The target was a sensor domain-containing protein.

Target sequence: MNVFRTAAVTAATAVLTVASLSAATAAPAPAPAPEFLAAKELPASQTPWTASKVKEGVADDFCTGKIAPKSSSTYRTFRTELDTGAHQTVTVAATGAEAKALVGKLRSSVEDCLGKLKKEYPGLKGTSRYQGKVSVEEGAYVYSIDTADPKSGSDDIRLYSVGRDGKTVTVIGWGRLGDLDGTPLKGFKKTTRTAVAKLR

Starting binder sequence: DKKKKLKKKLAKELEKVYEKIKKLRKELFGIWYGGGPPPDDDFFFPFTAFPKDKKDYLEFFKLKRKLRKAVIELQKLLKEYKKLK

Here is the predicted structure of the unmutated complex.
Amino acid sequence: MNVFRTAAVTAATAVLTVASLSAATAAPAPAPAPEFLAAKELPASQTPWTASKVKEGVADDFCTGKIAPKSSSTYRTFRTELDTGAHQTVTVAATGAEAKALVGKLRSSVEDCLGKLKKEYPGLKGTSRYQGKVSVEEGAYVYSIDTADPKSGSDDIRLYSVGRDGKTVTVIGWGRLGDLDGTPLKGFKKTTRTAVAKLR
Amino acid sequence: DKKKKLKKKLAKELEKVYEKIKKLRKELFGIWYGGGPPPDDDFFFPFTAFPKDKKDYLEFFKLKRKLRKAVIELQKLLKEYKKLK
Repeated sequence: MNVFRTAAVTAATAVLTVASLSAATAAPAPAPAPEFLAAKELPASQTPWTASKVKEGVADDFCTGKIAPKSSSTYRTFRTELDTGAHQTVTVAATGAEAKALVGKLRSSVEDCLGKLKKEYPGLKGTSRYQGKVSVEEGAYVYSIDTADPKSGSDDIRLYSVGRDGKTVTVIGWGRLGDLDGTPLKGFKKTTRTAVAKLR
Repeated sequence: DKKKKLKKKLAKELEKVYEKIKKLRKELFGIWYGGGPPPDDDFFFPFTAFPKDKKDYLEFFKLKRKLRKAVIELQKLLKEYKKLK
């Protein structure tokens, strides 16, 4: 049990020290470290999710992986036994204003990503859509990026969300082979809500 | 009987397709990572990623298509198998 409290002990000559009394006003408890999504909190899938250990740095992702500072970020990756994967990066900014700015940069990177993908891989086709805001803390913004490669016949669908609680920012990526049809958008929004709520 | 025989056939087909999926995932990982072992036991590869080297783009994406087809087949077989329980 993690209980943070400040106890003041009044020393008396007769060693009538009352441990943990009491008299001291507690300093504010340290904020708990941000929690990450557990595997069971990812959108439902036919096979179980497996989660990695939490690692230092930023999750590797073409759209989101070069925005948050590595030195103040940690991440976790997830996969199923089939063709679905996910990742979560959590970044603790120095201030709420810096966290808000980071959310803006992450949102812009996702919004611009399809264009960057098409420049990097000529002939790639796709659609990028804003999928709405999730009402949790300072909000979380959800996007889909659907790509198709005509040369190979391969399709990818990616979901992203970016959210914040105070000075802590999270970005979540979810990806599967195939297209948007049958994609667990409602489940991903629920996952996003859970992730942002756990940042406390 | 007929139901038990079909269930055994579907179980064999499920196993075959699952082994194909595992093989395809290994091939995709090899191209993406450059053929070396993963850095640790819980290293995960996002299948919506792009290959490390652009020259491998077409091979990588053709394998992704094969993987997706195998996953769809597995899902169909799982639905049929579950109906027999």

All structures here were computed rather than measured, so every effect on binding is a prediction.

The first candidate was p.Gln75Asn, in the binder's second helix, where glutamine hydrogen-bonded to and rested against target Gln46. The swap was predicted to leave a binder about as good as the starting design, which remained the reference. Asparagine kept the same contacts, suggesting that the shorter amide could still reach.

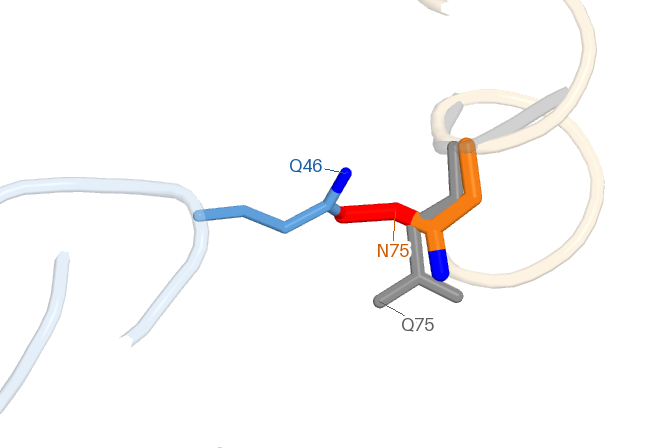
The p.Gln75Asn swap beside target Gln46, with the old side chain gray, the new one orange and the target blue. These views use one predicted model apiece and draw its polar contacts as dashes; the text follows the consensus of the predictions, so the two can differ.

Next, p.Phe44Asn replaced a ring in the binder's loop that lay against target strand residues Thr77, Phe78 and Arg79. For this binder, the swap was computed to be roughly binding-neutral and was not kept. Of those partners, asparagine retained only Thr77, so the wider packing apparently contributed little in this design.

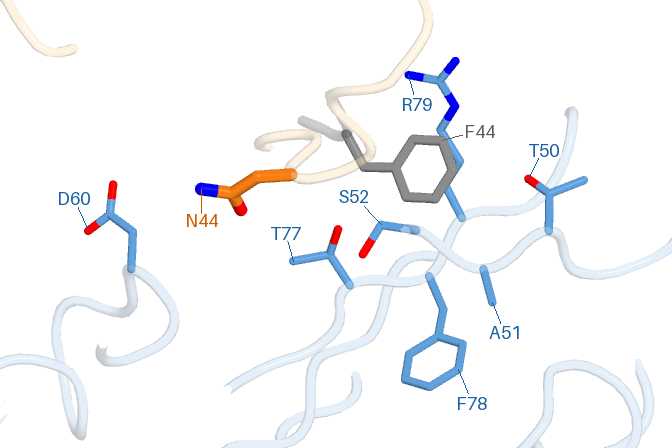
The p.Phe44Asn swap near target Thr77, Phe78 and Arg79.

In p.Arg25Lys + p.Lys64Gln, the original first-helix arginine hydrogen-bonded to the backbone of target Thr80, Glu81 and Leu82, near the positive Arg79. The second-helix lysine formed a salt bridge with target Asp156. The pair weakened predicted binding. Binder Lys25 no longer reached Thr80, and Gln64 traded the salt bridge for a hydrogen bond to target Ser154. Either loss could have mattered.

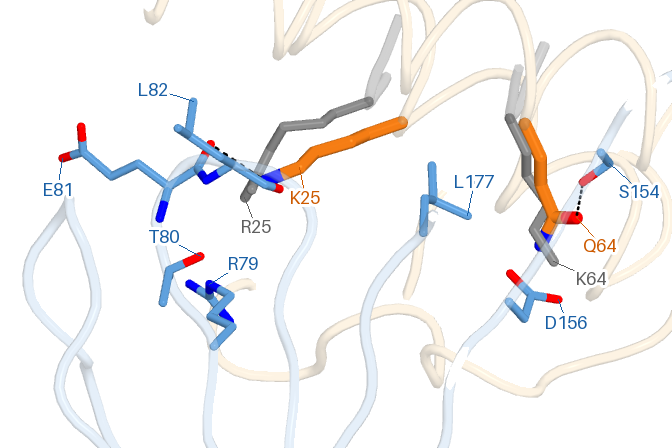
The p.Arg25Lys + p.Lys64Gln swaps with target Arg79 to Leu82, Ser154 and Asp156.

The candidate p.Phe61Asn + p.Lys64Leu changed that same lysine and a second-helix ring resting on target Asp149 and Ser154. In the modeled complex, it bound far less favorably than the reference. It could not be placed reliably on the target, leaving its contacts unknown. Losing aromatic packing and a complementary charge together was a plausible cause.

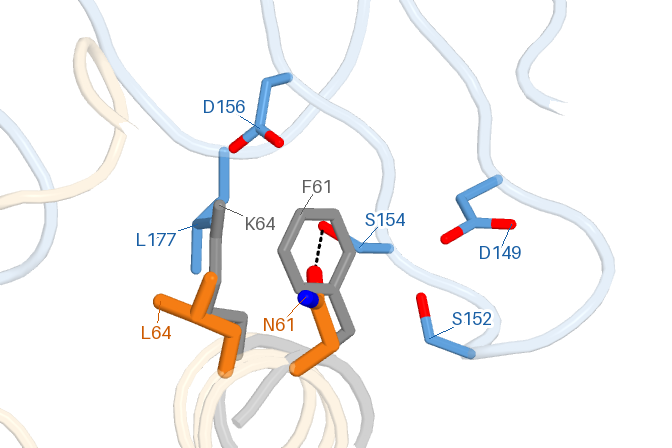
The p.Phe61Asn + p.Lys64Leu swaps with target Asp149, Ser154, Asp156 and Leu177.

With p.Leu74Phe, a ring replaced a second-helix leucine that touched target Leu82. By the model's reckoning, this was a stronger binder, and it became the reference. Phenylalanine still met Leu82, perhaps covering that hydrophobic side chain more fully. Elsewhere, binder Phe50 gained contact with target Leu124, while binder Arg25 lost its hydrogen bonds to the backbone of target Thr80 and Leu82.

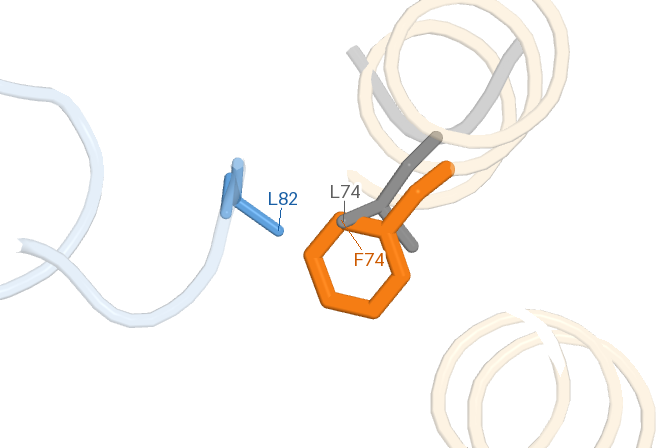
The p.Leu74Phe swap beside target Leu82.

Then p.Arg25Gln + p.Val71Ser altered the arginine, still near target Arg79 and bonded to the Glu81 backbone, and a second-helix valine touching target Leu82 and Asp83. The change helped predicted binding, and both swaps joined Phe74 in the reference. Gln25 hydrogen-bonded to target Arg79 and the backbone of Glu81 and Leu82, while Ser71 kept contact with Asp83. Binder Phe47 also settled against target Arg79 and Thr84. Replacing charge repulsion with a hydrogen bond probably helped, although this candidate could not separate the swaps.

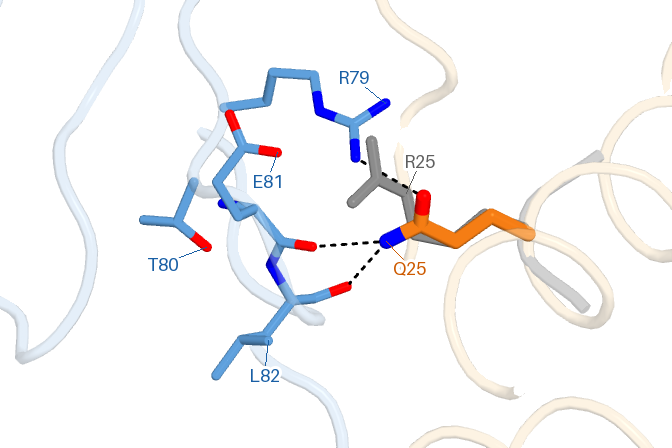
The p.Arg25Gln swap with target Arg79, Thr80, Glu81 and Leu82.

The pair p.Gln25Lys + p.Tyr57Phe changed that new glutamine and a second-helix tyrosine that touched target Tyr121 and hydrogen-bonded to Asp149. It left a weaker predicted binder. Lysine kept the backbone bonds but lost the bond to target Arg79, while phenylalanine lay against target Glu120 and Tyr121 without engaging Asp149. Either missing hydrogen bond might have been responsible.

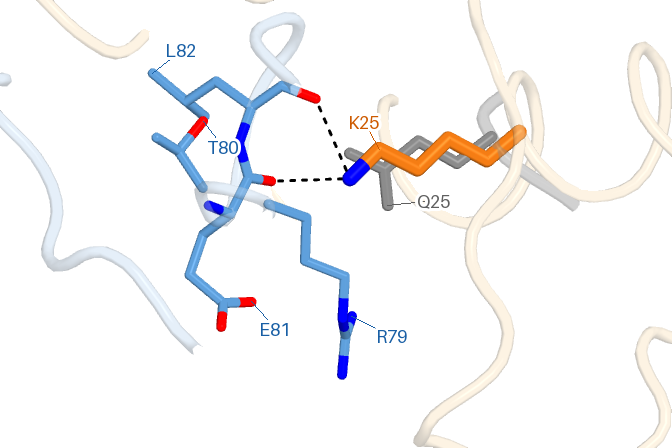
The p.Gln25Lys swap with target Arg79 to Leu82.

The swap p.Ala11Glu fell at a first-helix position with no lasting target contact. It was modeled as about binding-neutral and was not carried forward. Glutamate found no steady partner either, as would be expected outside the interface.

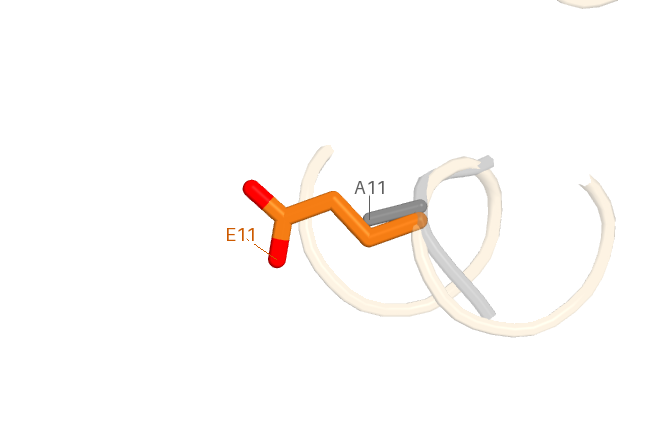
The p.Ala11Glu swap, with no target residue close enough to draw.

In p.Arg65Lys, the outgoing second-helix arginine lay against target Gly153 and Ser154 and hydrogen-bonded to the Ser152 backbone. The swap left computed binding essentially unchanged, and the reference stood. Lysine preserved the packing without the hydrogen bond, which therefore seemed dispensable.

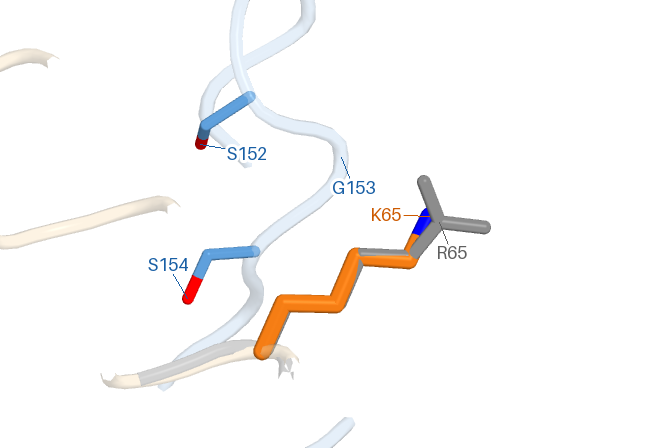
The p.Arg65Lys swap with target Ser152, Gly153 and Ser154.

Tried alone, p.Gln25Lys replaced the amide linking target Arg79 with the backbone of Glu81 and Leu82. In the modeled complex, this variant bound less favorably than the reference. Lysine held the backbone bonds and touched Leu82, but lost the bond to Arg79, and binder Ile21 slipped off Leu82. A neutral amide thus appeared to suit the neighboring target arginine better than a positive charge did.

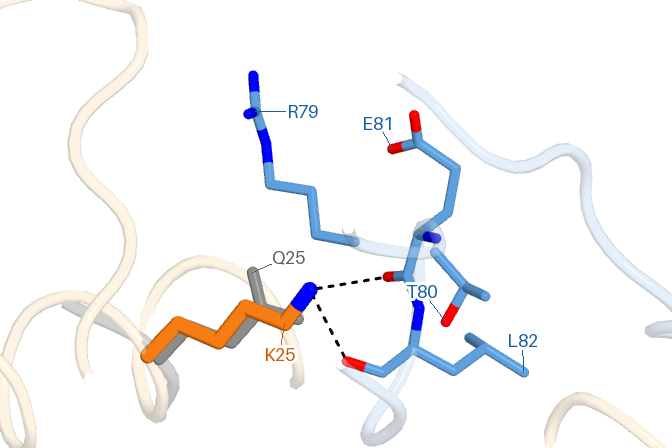
The p.Gln25Lys swap beside target Arg79, Glu81 and Leu82.

The candidate p.Tyr57Leu + p.Lys64Arg replaced the tyrosine contacting target Tyr121 and Asp149 and the lysine paired with target Asp156. The model judged it a far weaker binder than the reference. Leucine kept only Tyr121, and although arginine preserved the salt bridge, the binder shifted, its Phe44 leaving target Thr50 and Ala51. Altered side-chain shape at either position may have disturbed the fit.

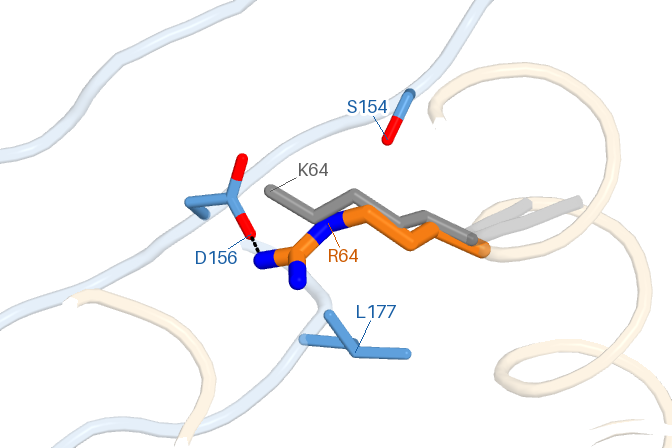
The p.Lys64Arg swap with target Ser154, Asp156 and Leu177.

In p.Phe44Leu + p.Lys64Glu, the original loop ring by now spanned target Thr50 to Ser52 and Thr77 to Arg79, while the lysine bridged to Asp156. The change was predicted to hurt binding greatly. Leucine lost target Thr77 and Phe78, and glutamate hydrogen-bonded to target Ser154 but put a negative charge beside Asp156. That repulsion was a likely contributor, though it was not tested alone.

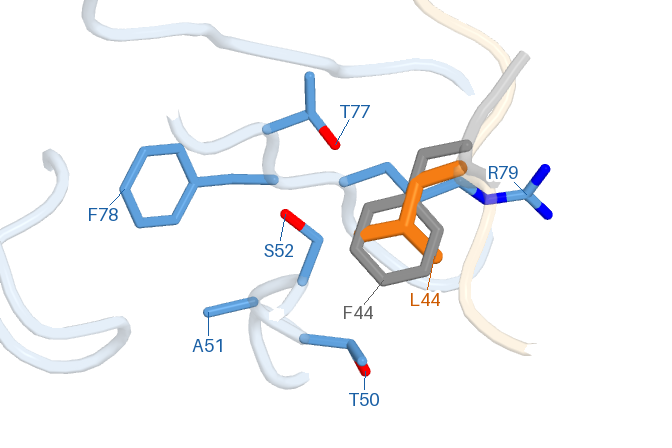
The p.Phe44Leu swap with target Thr50 to Ser52 and Thr77 to Arg79.

Next, p.Gln25Ile + p.Asp42Thr changed the glutamine bonded to target Arg79 and a loop aspartate that touched target Ser52 and made backbone-mediated hydrogen bonds with Lys53 and Lys55. The pair left a binder expected to be weaker. Isoleucine only grazed target Arg79, Glu81 and Leu82, and threonine retained just Ser52. Lost hydrogen bonding at either site offered a reasonable explanation.

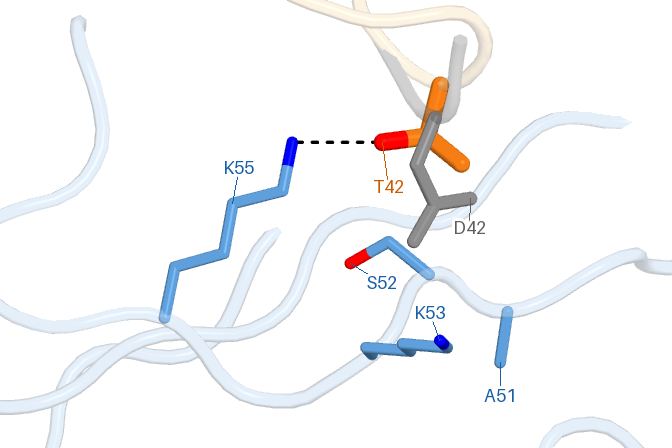
The p.Asp42Thr swap with target Ser52, Lys53 and Lys55.

The pair p.Asp42Tyr + p.Phe50Leu changed that same aspartate and a loop ring nestled among target Leu117, Tyr121, Leu124 and Arg158. For this binder, the swaps hindered predicted binding. Tyrosine found no stable partner, leucine moved to target Phe62 and Glu120, and the binder shifted, breaking the salt bridge from its Asp40 to target Lys55. Both original residues may have helped seat the loop.

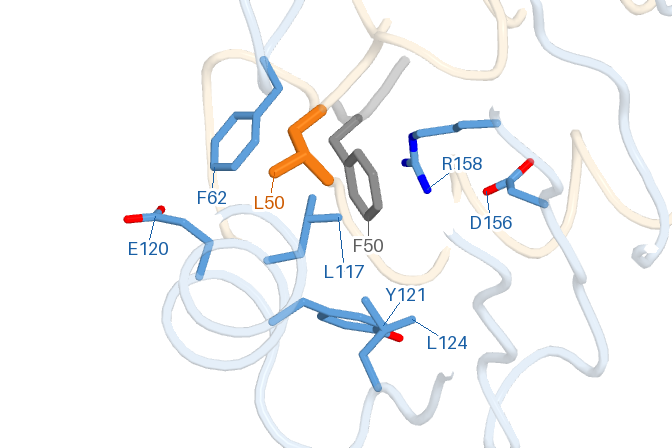
The p.Phe50Leu swap with target Phe62, Leu117, Glu120, Tyr121 and Leu124.

With p.Tyr57Met, a flexible side chain replaced the tyrosine lying on target Tyr121 and bonded to Asp149. Modeled binding stayed about the same, and the reference was retained. Methionine kept Tyr121 and lost Asp149, while binder Pro51 gained packing and a backbone hydrogen bond with Tyr121. The Asp149 bond therefore seemed replaceable, possibly because these new contacts compensated.

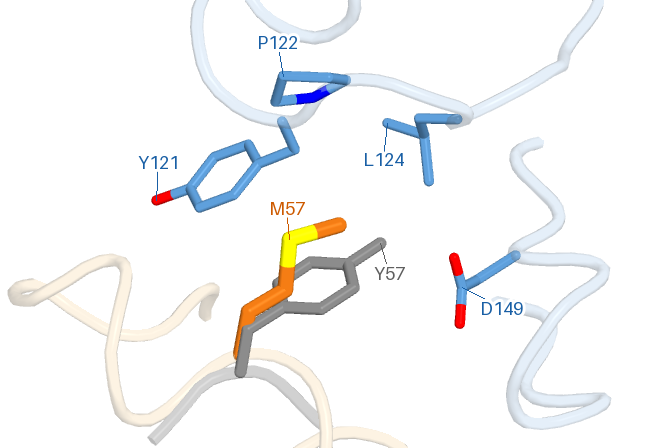
The p.Tyr57Met swap with target Tyr121, Leu124 and Asp149.

The candidate p.Phe50Ala + p.Leu67Val replaced the ring among target Leu117, Tyr121, Leu124 and Arg158, and a second-helix leucine touching target Asp83 and Leu177. In the computed complex, it bound far less favorably than the reference. Alanine touched only target Phe62 and valine only Leu177, while binder Gln25 lost its bond to target Arg79. The smaller side chains probably left hydrophobic surface poorly covered, though their separate shares were unknown.

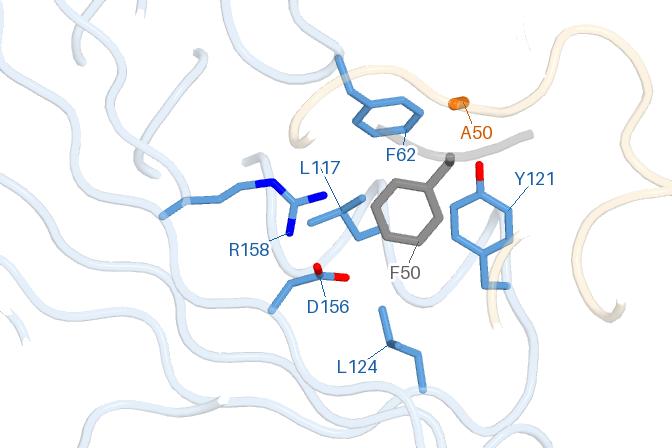
The p.Phe50Ala swap with target Phe62, Leu117, Tyr121, Leu124 and Arg158.

In p.Ile21Glu + p.Phe61Trp, the original first-helix isoleucine touched target Leu82, and the phenylalanine rested on target Asp149 and Ser154. By the model's reckoning, this was a far weaker binder than the reference. No trustworthy arrangement emerged, so contacts could not explain the result. A charge beside Leu82 or an oversized ring might have been responsible.

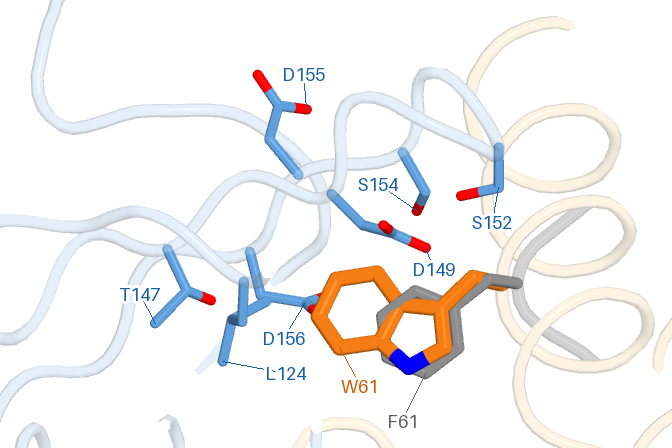
The p.Phe61Trp swap with target Asp149, Ser154 and Asp156.

The best design overall carried p.Arg25Gln + p.Val71Ser + p.Leu74Phe. It was predicted to bind far better than the starting design, with a confidently modeled interface.

Final binder sequence: DKKKKLKKKLAKELEKVYEKIKKLQKELFGIWYGGGPPPDDDFFFPFTAFPKDKKDYLEFFKLKRKLRKASIEFQKLLKEYKKLK

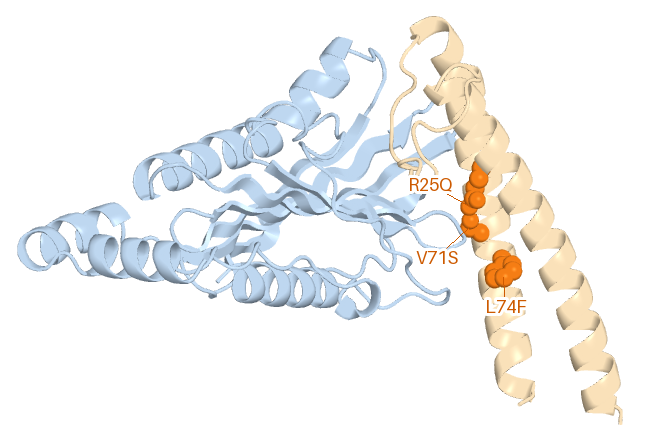
The whole final complex, with the target pale blue, the binder pale orange and side chains differing from the start as orange spheres.

Taken together, the predictions favored phenylalanine at binder position 74 against target Leu82, and a neutral, hydrogen-bonding glutamine rather than lysine at 25 beside target Arg79. Single swaps supported both, whereas serine at 71 arrived only alongside the glutamine.

Paired swaps suggested, less directly, what else carried the interface. The predictions favored keeping binder Phe50 in the hydrophobic patch around target Tyr121, Phe61 against target Asp149 and Ser154, and the aliphatic Ile21 and Leu67 against target Leu82 and Leu177, respectively. They also favored binder Asp42 beside target Lys53 and Lys55, and binder Lys64 opposite target Asp156. Binder positions 11, 44, 57, 65 and 75 each tolerated the lone swap tried there. The changes to avoid, as modeled, were placing like charges beside target Arg79 or Asp156, stripping hydrogen bonds from binder positions 25 and 42, and shrinking the hydrophobic side chains at 50, 61 and 67.